A phenylalanine at the end of a helix, next to a histidine, marked the site on UPF0235 protein GOHSU_12_00540 from Actinomycetes. The binder was a nanobody, numbered here sequentially along its chain. All structures and changes in binding were computed, not measured.

Target sequence: MAAAPQQIAVTVKPNSKKGPLVQTGPDGALTVYVREPATEGKANKAVGVLLAEHFGVPKSAVVLVGGATSRLKRFRIR

Starting nanobody: QVQLVESGGGLVQAGGSLTLSCVASGRTSSIITVGWFRQAPGKEREFVAAINLYIGTTNYADSVKGRFTISRDDAKNTVYLQMNSLKPEETAVYYCAARVGGGGVYREEYYDYWGQGTQVTVSS

Predicted starting complex, target first:
Amino acid sequence: MAAAPQQIAVTVKPNSKKGPLVQTGPDGALTVYVREPATEGKANKAVGVLLAEHFGVPKSAVVLVGGATSRLKRFRIR
Amino acid sequence: QVQLVESGGGLVQAGGSLTLSCVASGRTSSIITVGWFRQAPGKEREFVAAINLYIGTTNYADSVKGRFTISRDDAKNTVYLQMNSLKPEETAVYYCAARVGGGGVYREEYYDYWGQGTQVTVSS
Repeated sequence: MAAAPQQIAVTVKPNSKKGPLVQTGPDGALTVYVREPATEGKANKAVGVLLAEHFGVPKSAVVLVGGATSRLKRFRIR
Repeated sequence: QVQLVESGGGLVQAGGSLTLSCVASGRTSSIITVGWFRQAPGKEREFVAAINLYIGTTNYADSVKGRFTISRDDAKNTVYLQMNSLKPEETAVYYCAARVGGGGVYREEYYDYWGQGTQVTVSS
């Protein structure tokens, strides 16, 4: 198949009753819904867990590489 | 919106080798897992092998471990199944399948896209 992309774009929706949910959009972009609030890293931890499950990889393979203060984040899966 | 095409099937003597190819086209950027399944006459379709396209992890059915190898060529949008030391009971239609997701690779119901299959016949 085509090579896995170097980075993936992820939109995070904290405080969402839709969560936990990962939605795949066009071009492989993801929207991740988590029930956790954005505060104290709770949403970020929940996002990491969901992405690891979605990609079938250890959580340590999920690395945030951009957009730390934004709902639009970029991840590398290694 | 994803199409998978298998090739490389055919007739081979027991103990022989064969390489299957699966070429993907369409909107392939969301695919995380590619798997091979097979269905012998009168039997249910069964898992053979899978590869995670992100980290390269491979999984094999116990019956094929050590004899089959799944691999990929990213430049050609192709996943391969190298089958060595083939046995007559491995006569089957072999299917390529793709999943938007990791994990659960053994379960055919988790795969989103399927090829039409390629026949492999292993003679005694």

At the outset, the nanobody's I32 and Y54 lay against that phenylalanine, target F55, while its N52 and G102 hydrogen-bonded to the backbone of target F55 and H54, respectively. Its L53 and several framework residues surrounded target M1. Each mutant was made from, and compared with, the best design so far, called the incumbent.

With S29A+T57R, predicted binding improved over the starting design. In CDR1, position 29 gave up a hydrogen bond to the backbone of target G28 and merely brushed D27. In CDR2, the long R57 reached the backbone of target G56 with a hydrogen bond, where threonine had made no lasting contact. The new bond plausibly outweighed the lost one, and both replacements were carried forward.

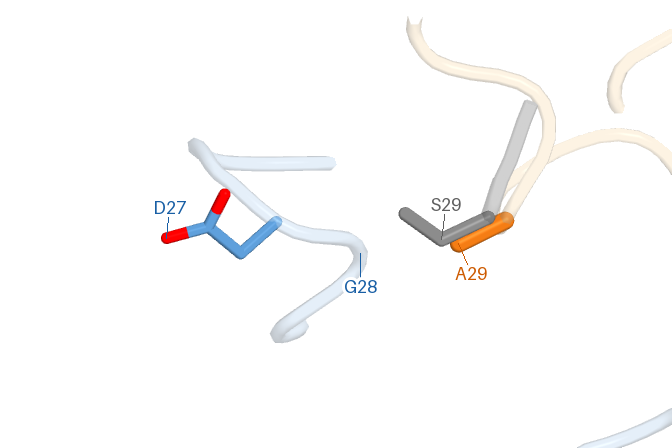
S29A beside target D27 and G28, with the old side chain gray, the new one orange and target residues blue. The close-ups each come from a single predicted structure, whose polar contacts are dashed; some don't hold up in repeat predictions, and the text doesn't count them.

With G101V+G103R in place, the target was predicted to be engaged far worse than by the incumbent. These CDR3 glycines had only grazed target H54 and G56, respectively. The mutant had no reliable pose, and such light contacts did not explain the loss.

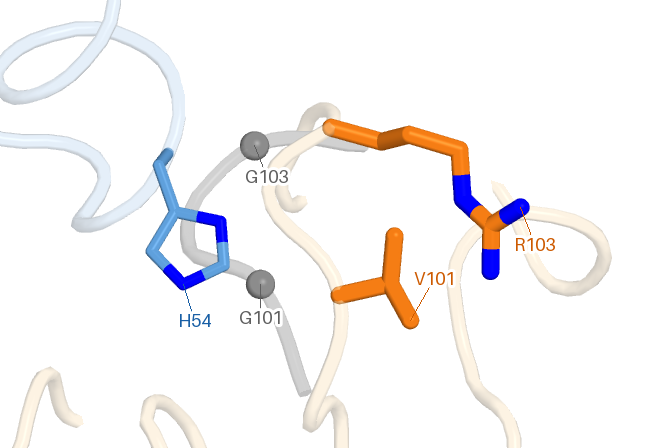
G101V+G103R near target H54.

The Y54W+G101L mutant was expected to bind far less tightly than the incumbent. The nanobody's Y54 had nestled among target A4, P5, I8, F55 and I77, and the mutant could not be placed with confidence. Tryptophan may have fitted that hydrophobic pocket poorly, but leucine in CDR3 could also have been responsible.

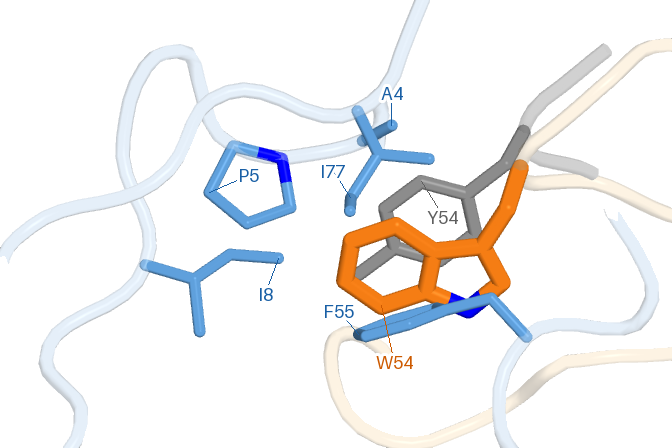
Y54W laid onto the earlier pose, among target A4, P5, I8, F55 and I77.

I32F+G101T was predicted to leave the nanobody far less able to bind. Its I32 had rested on target H54 and F55, with G101 just touching H54. No dependable pose emerged, so crowding of the helix by phenylalanine remained only a possibility.

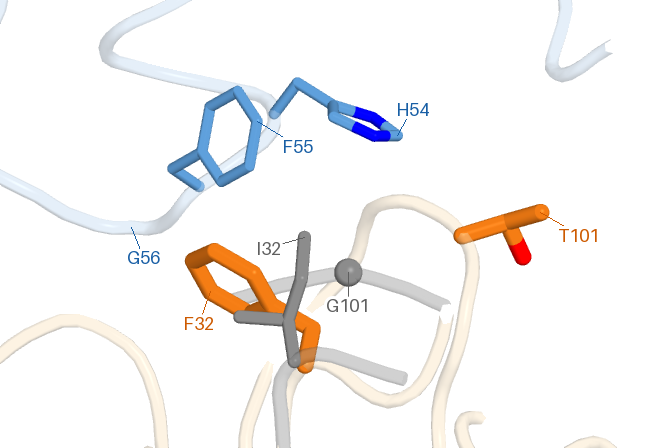
I32F+G101T laid onto the earlier pose, near target H54, F55 and G56.

Consider I55V+G101T, for which computed affinity fell far below the incumbent's. The nanobody's I55 had leaned on target V57, and the mutant's position was uncertain. Valine removed just one carbon, so suspicion fell on G101T, shared with the previous mutant, although it was never tested alone.

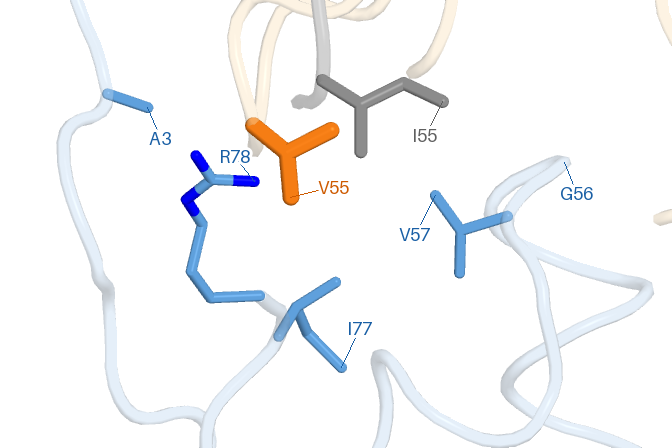
I55V near target V57, I77 and R78.

For R99S+G103R, predicted binding improved. Neither residue at CDR3 position 99 made steady contact with the target. R103 lay against target E53, whose negative charge suits arginine, whereas glycine had only skimmed G56. The nanobody's V100 also gained a backbone hydrogen bond to target H54, suggesting that the loop had settled differently. Both replacements were kept.

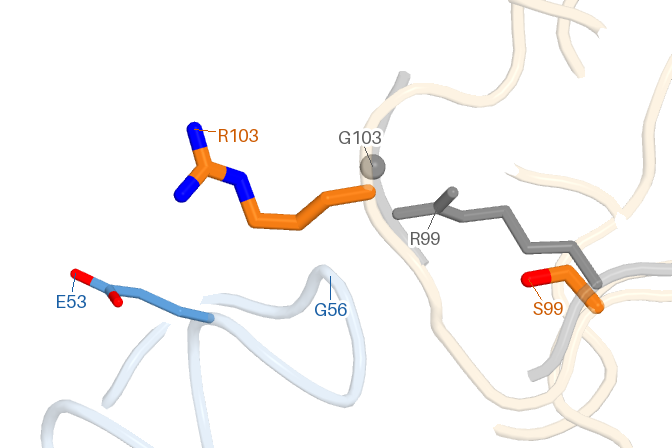
R99S+G103R with target E53 and G56.

With S30E in place, the modelled nanobody engaged the target worse than the incumbent did. Serine in CDR1 had brushed target T24 and G28, and glutamate added only a glancing contact with G25. It may have been unfavorable to bring an unpaired negative charge near a loop that carried target D27.

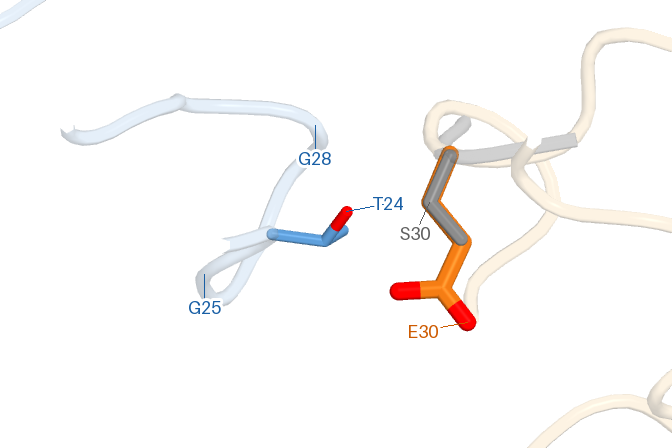
S30E beside target T24, G25 and G28.

The G101V mutant was predicted to bind more tightly, and became the incumbent. Valine touched target H54 as lightly as glycine had, and the nanobody's R103 lost its packing on target E53, so contacts did not explain the gain. This design differed from the earlier G101V+G103R mutant only by R99S. Removing that arginine apparently let CDR3 accommodate the pair, a reminder that a replacement's value can depend on its neighbors.

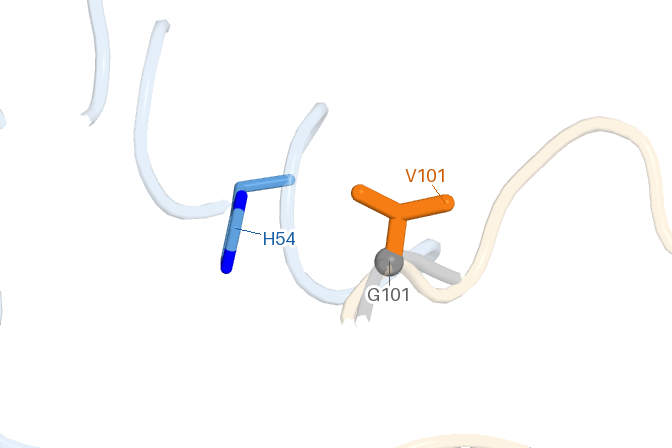
G101V next to target H54.

Y54M+G102L was expected to leave the nanobody much less able to bind. Methionine took the ring out of the pocket by target F55, while leucine replaced a glycine that had bonded backbone to backbone with target H54. Either could have disrupted the fit, and no convincing pose was found.

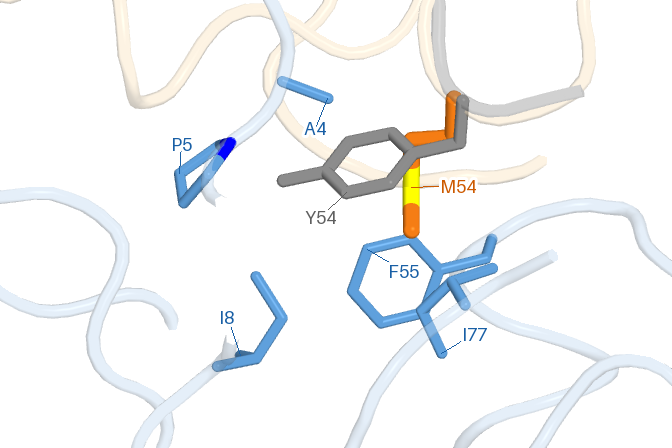
Y54M laid onto the earlier pose, among target A4, P5, I8, F55 and I77.

Next came L53F+R103T, which lowered predicted affinity sharply. The nanobody's L53 had packed against target M1, while R103 had lightly touched target E53, H54 and G56. A rigid ring might have crowded the methionine, or the positive charge might have been missed. Without a trustworthy pose, neither explanation could be preferred.

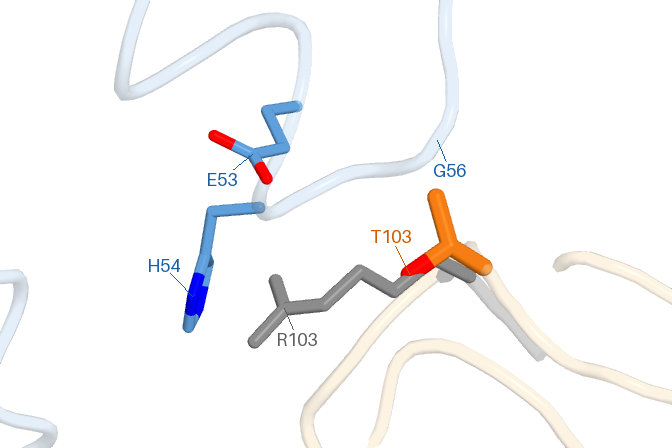
R103T laid onto the earlier pose, near target E53, H54 and G56.

For I32W+V101H, computed binding deteriorated greatly. Both replacements put aromatic rings near target H54, which I32 had packed against and V101 had grazed. The mutant had no settled pose. As with I32F, excess bulk at position 32 was a reasonable inference, though a second replacement again clouded it.

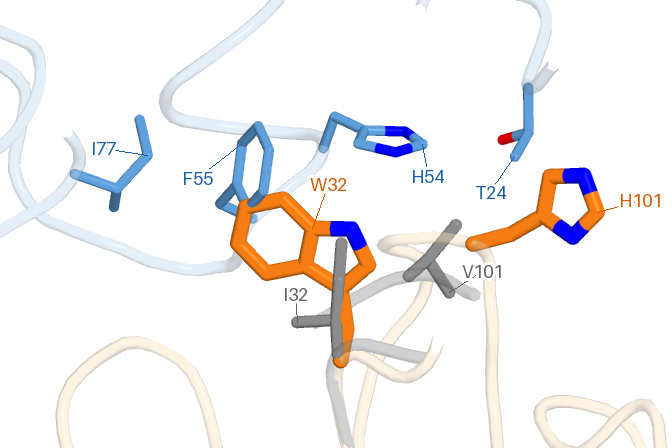
I32W+V101H laid onto the earlier pose, near target T24, H54, F55 and I77.

With Y54V alone, the target was predicted to be engaged far worse. Valine still met target A4, F55 and I77 but no longer reached P5 or I8. Elsewhere, the nanobody's D74 gained packing on target M1, while its A29 and N77 lost packing on target D27 and A2. This single replacement suggested that hydrophobic character was not enough, and that the pocket needed tyrosine's reach and broad face.

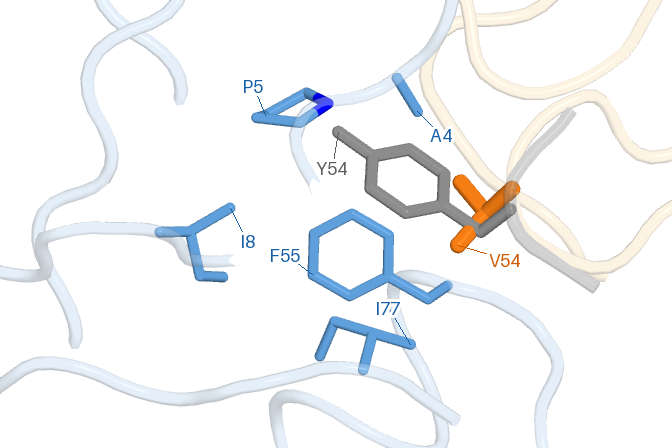
Y54V among target A4, P5, I8, F55 and I77.

The Y54F+I55D mutant was expected to bind far less tightly and could not be reliably positioned. Phenylalanine kept the ring in the pocket but lacked the hydroxyl. Aspartate put a charge where I55 had packed on target V57 and R78, and the nonpolar valine may have suited it poorly despite the nearby arginine. The pairing left the hydroxyl's importance unresolved.

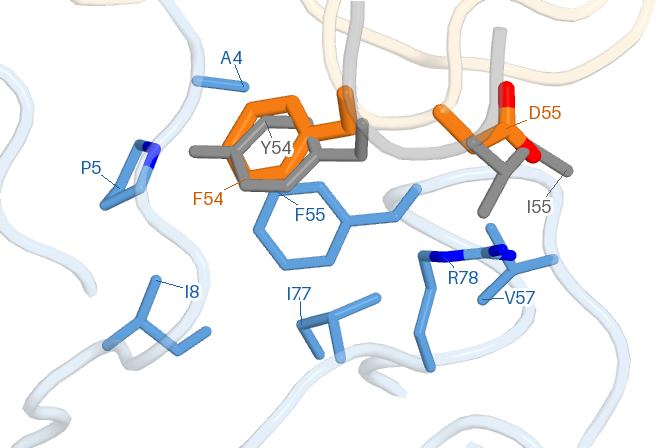
Y54F+I55D with target residues including F55, V57, I77 and R78.

I32V+N52H+I55V was predicted to leave the nanobody better able to bind. V32 stayed on target F55 but released H54, which the nanobody's V101 now packed against. H52 preserved the hydrogen bond to the backbone of target F55, and V55 retained target V57 and R78, while the nanobody's N77 lost packing on target A2. The smaller side chains may have let the loops sit more snugly, but no single replacement could be credited. All three were carried forward.

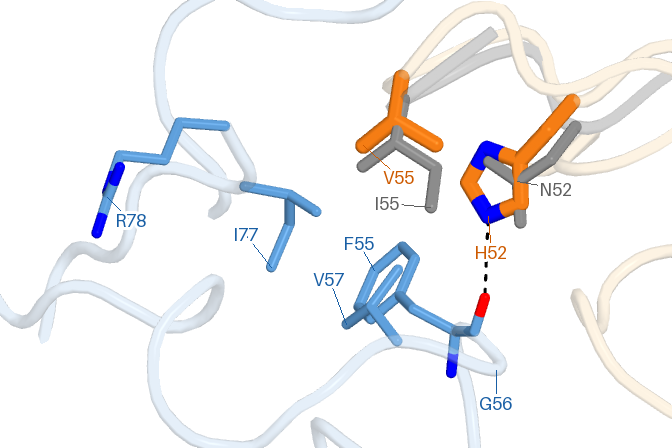
N52H and I55V near target F55, G56, V57, I77 and R78.

Consider V32L+Y54S, which put modelled affinity far below the incumbent's. Both original side chains had touched target F55, and the mutant yielded no credible pose. Small, polar serine probably left the hydrophobic pocket unfilled, consistent with Y54V, although leucine may have contributed.

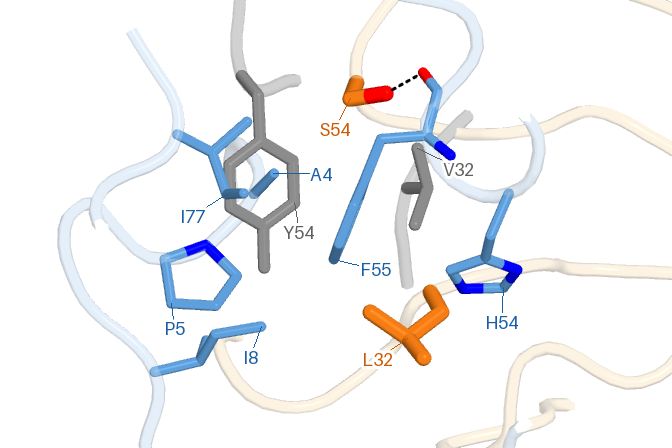
V32L+Y54S laid onto the earlier pose, with target A4, P5, I8, H54, F55 and I77.

With S30R+V34I, predicted binding stayed about the same. Where serine had only skimmed the target, R30 hydrogen-bonded to the backbone of T24 and G25 and packed on T24 and P26. I34 met target M1, as valine had. The nanobody's R27, D73 and N77 also gained contacts with target P26, M1 and A2, respectively. These additions brought no net benefit, perhaps because ordering flexible side chains has a cost, and the incumbent stayed.

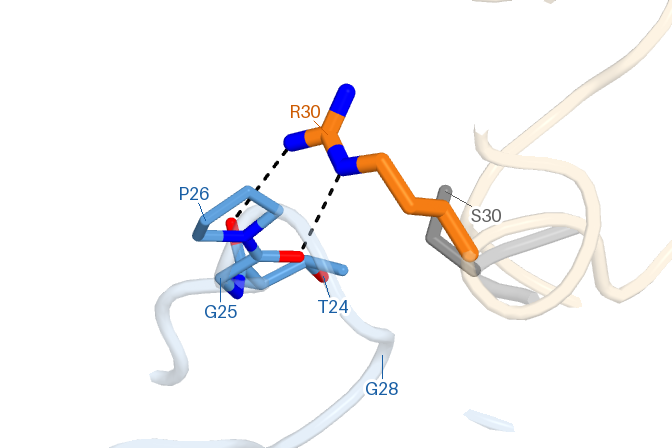
S30R beside target T24, G25, P26 and G28.

The best design overall carried S29A+I32V+N52H+I55V+T57R+R99S+G101V+G103R. It had a confidently modelled interface and was predicted to bind far better than the starting nanobody.

Final nanobody: QVQLVESGGGLVQAGGSLTLSCVASGRTASIVTVGWFRQAPGKEREFVAAIHLYVGRTNYADSVKGRFTISRDDAKNTVYLQMNSLKPEETAVYYCAASVVGRGVYREEYYDYWGQGTQVTVSS

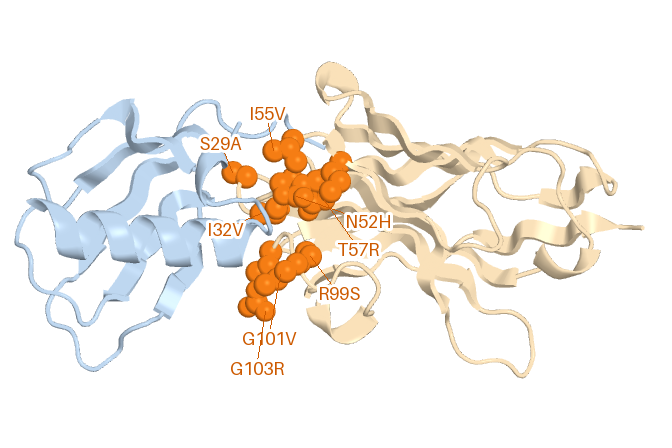
The whole final complex, with the target pale blue, the nanobody pale orange and side chains that differ from the start as orange spheres.

The predictions favored, most clearly, tyrosine at nanobody position 54, filling the pocket of target A4, P5, I8, F55 and I77. Around it they favored compact hydrophobic side chains: valine at 32 against target F55, valine at 55 against target V57 and R78, and L53 with the framework enclosing target M1. The end of the target's helix and the turn after it offered backbone hydrogen bonds, with target H54 bonding to nanobody V100 and G102, F55 to H52, and G56 to R57. In CDR3, valine at 101 and arginine at 103 were favored in the company of serine at 99.

The clearest things to avoid were a small side chain at nanobody position 54 and glutamate at 30. Aromatic rings at 32 or 53, aspartate at 55, threonine at 101 and the loss of glycine at 102 also accompanied poor predictions, but only in combinations, so those warnings were less certain.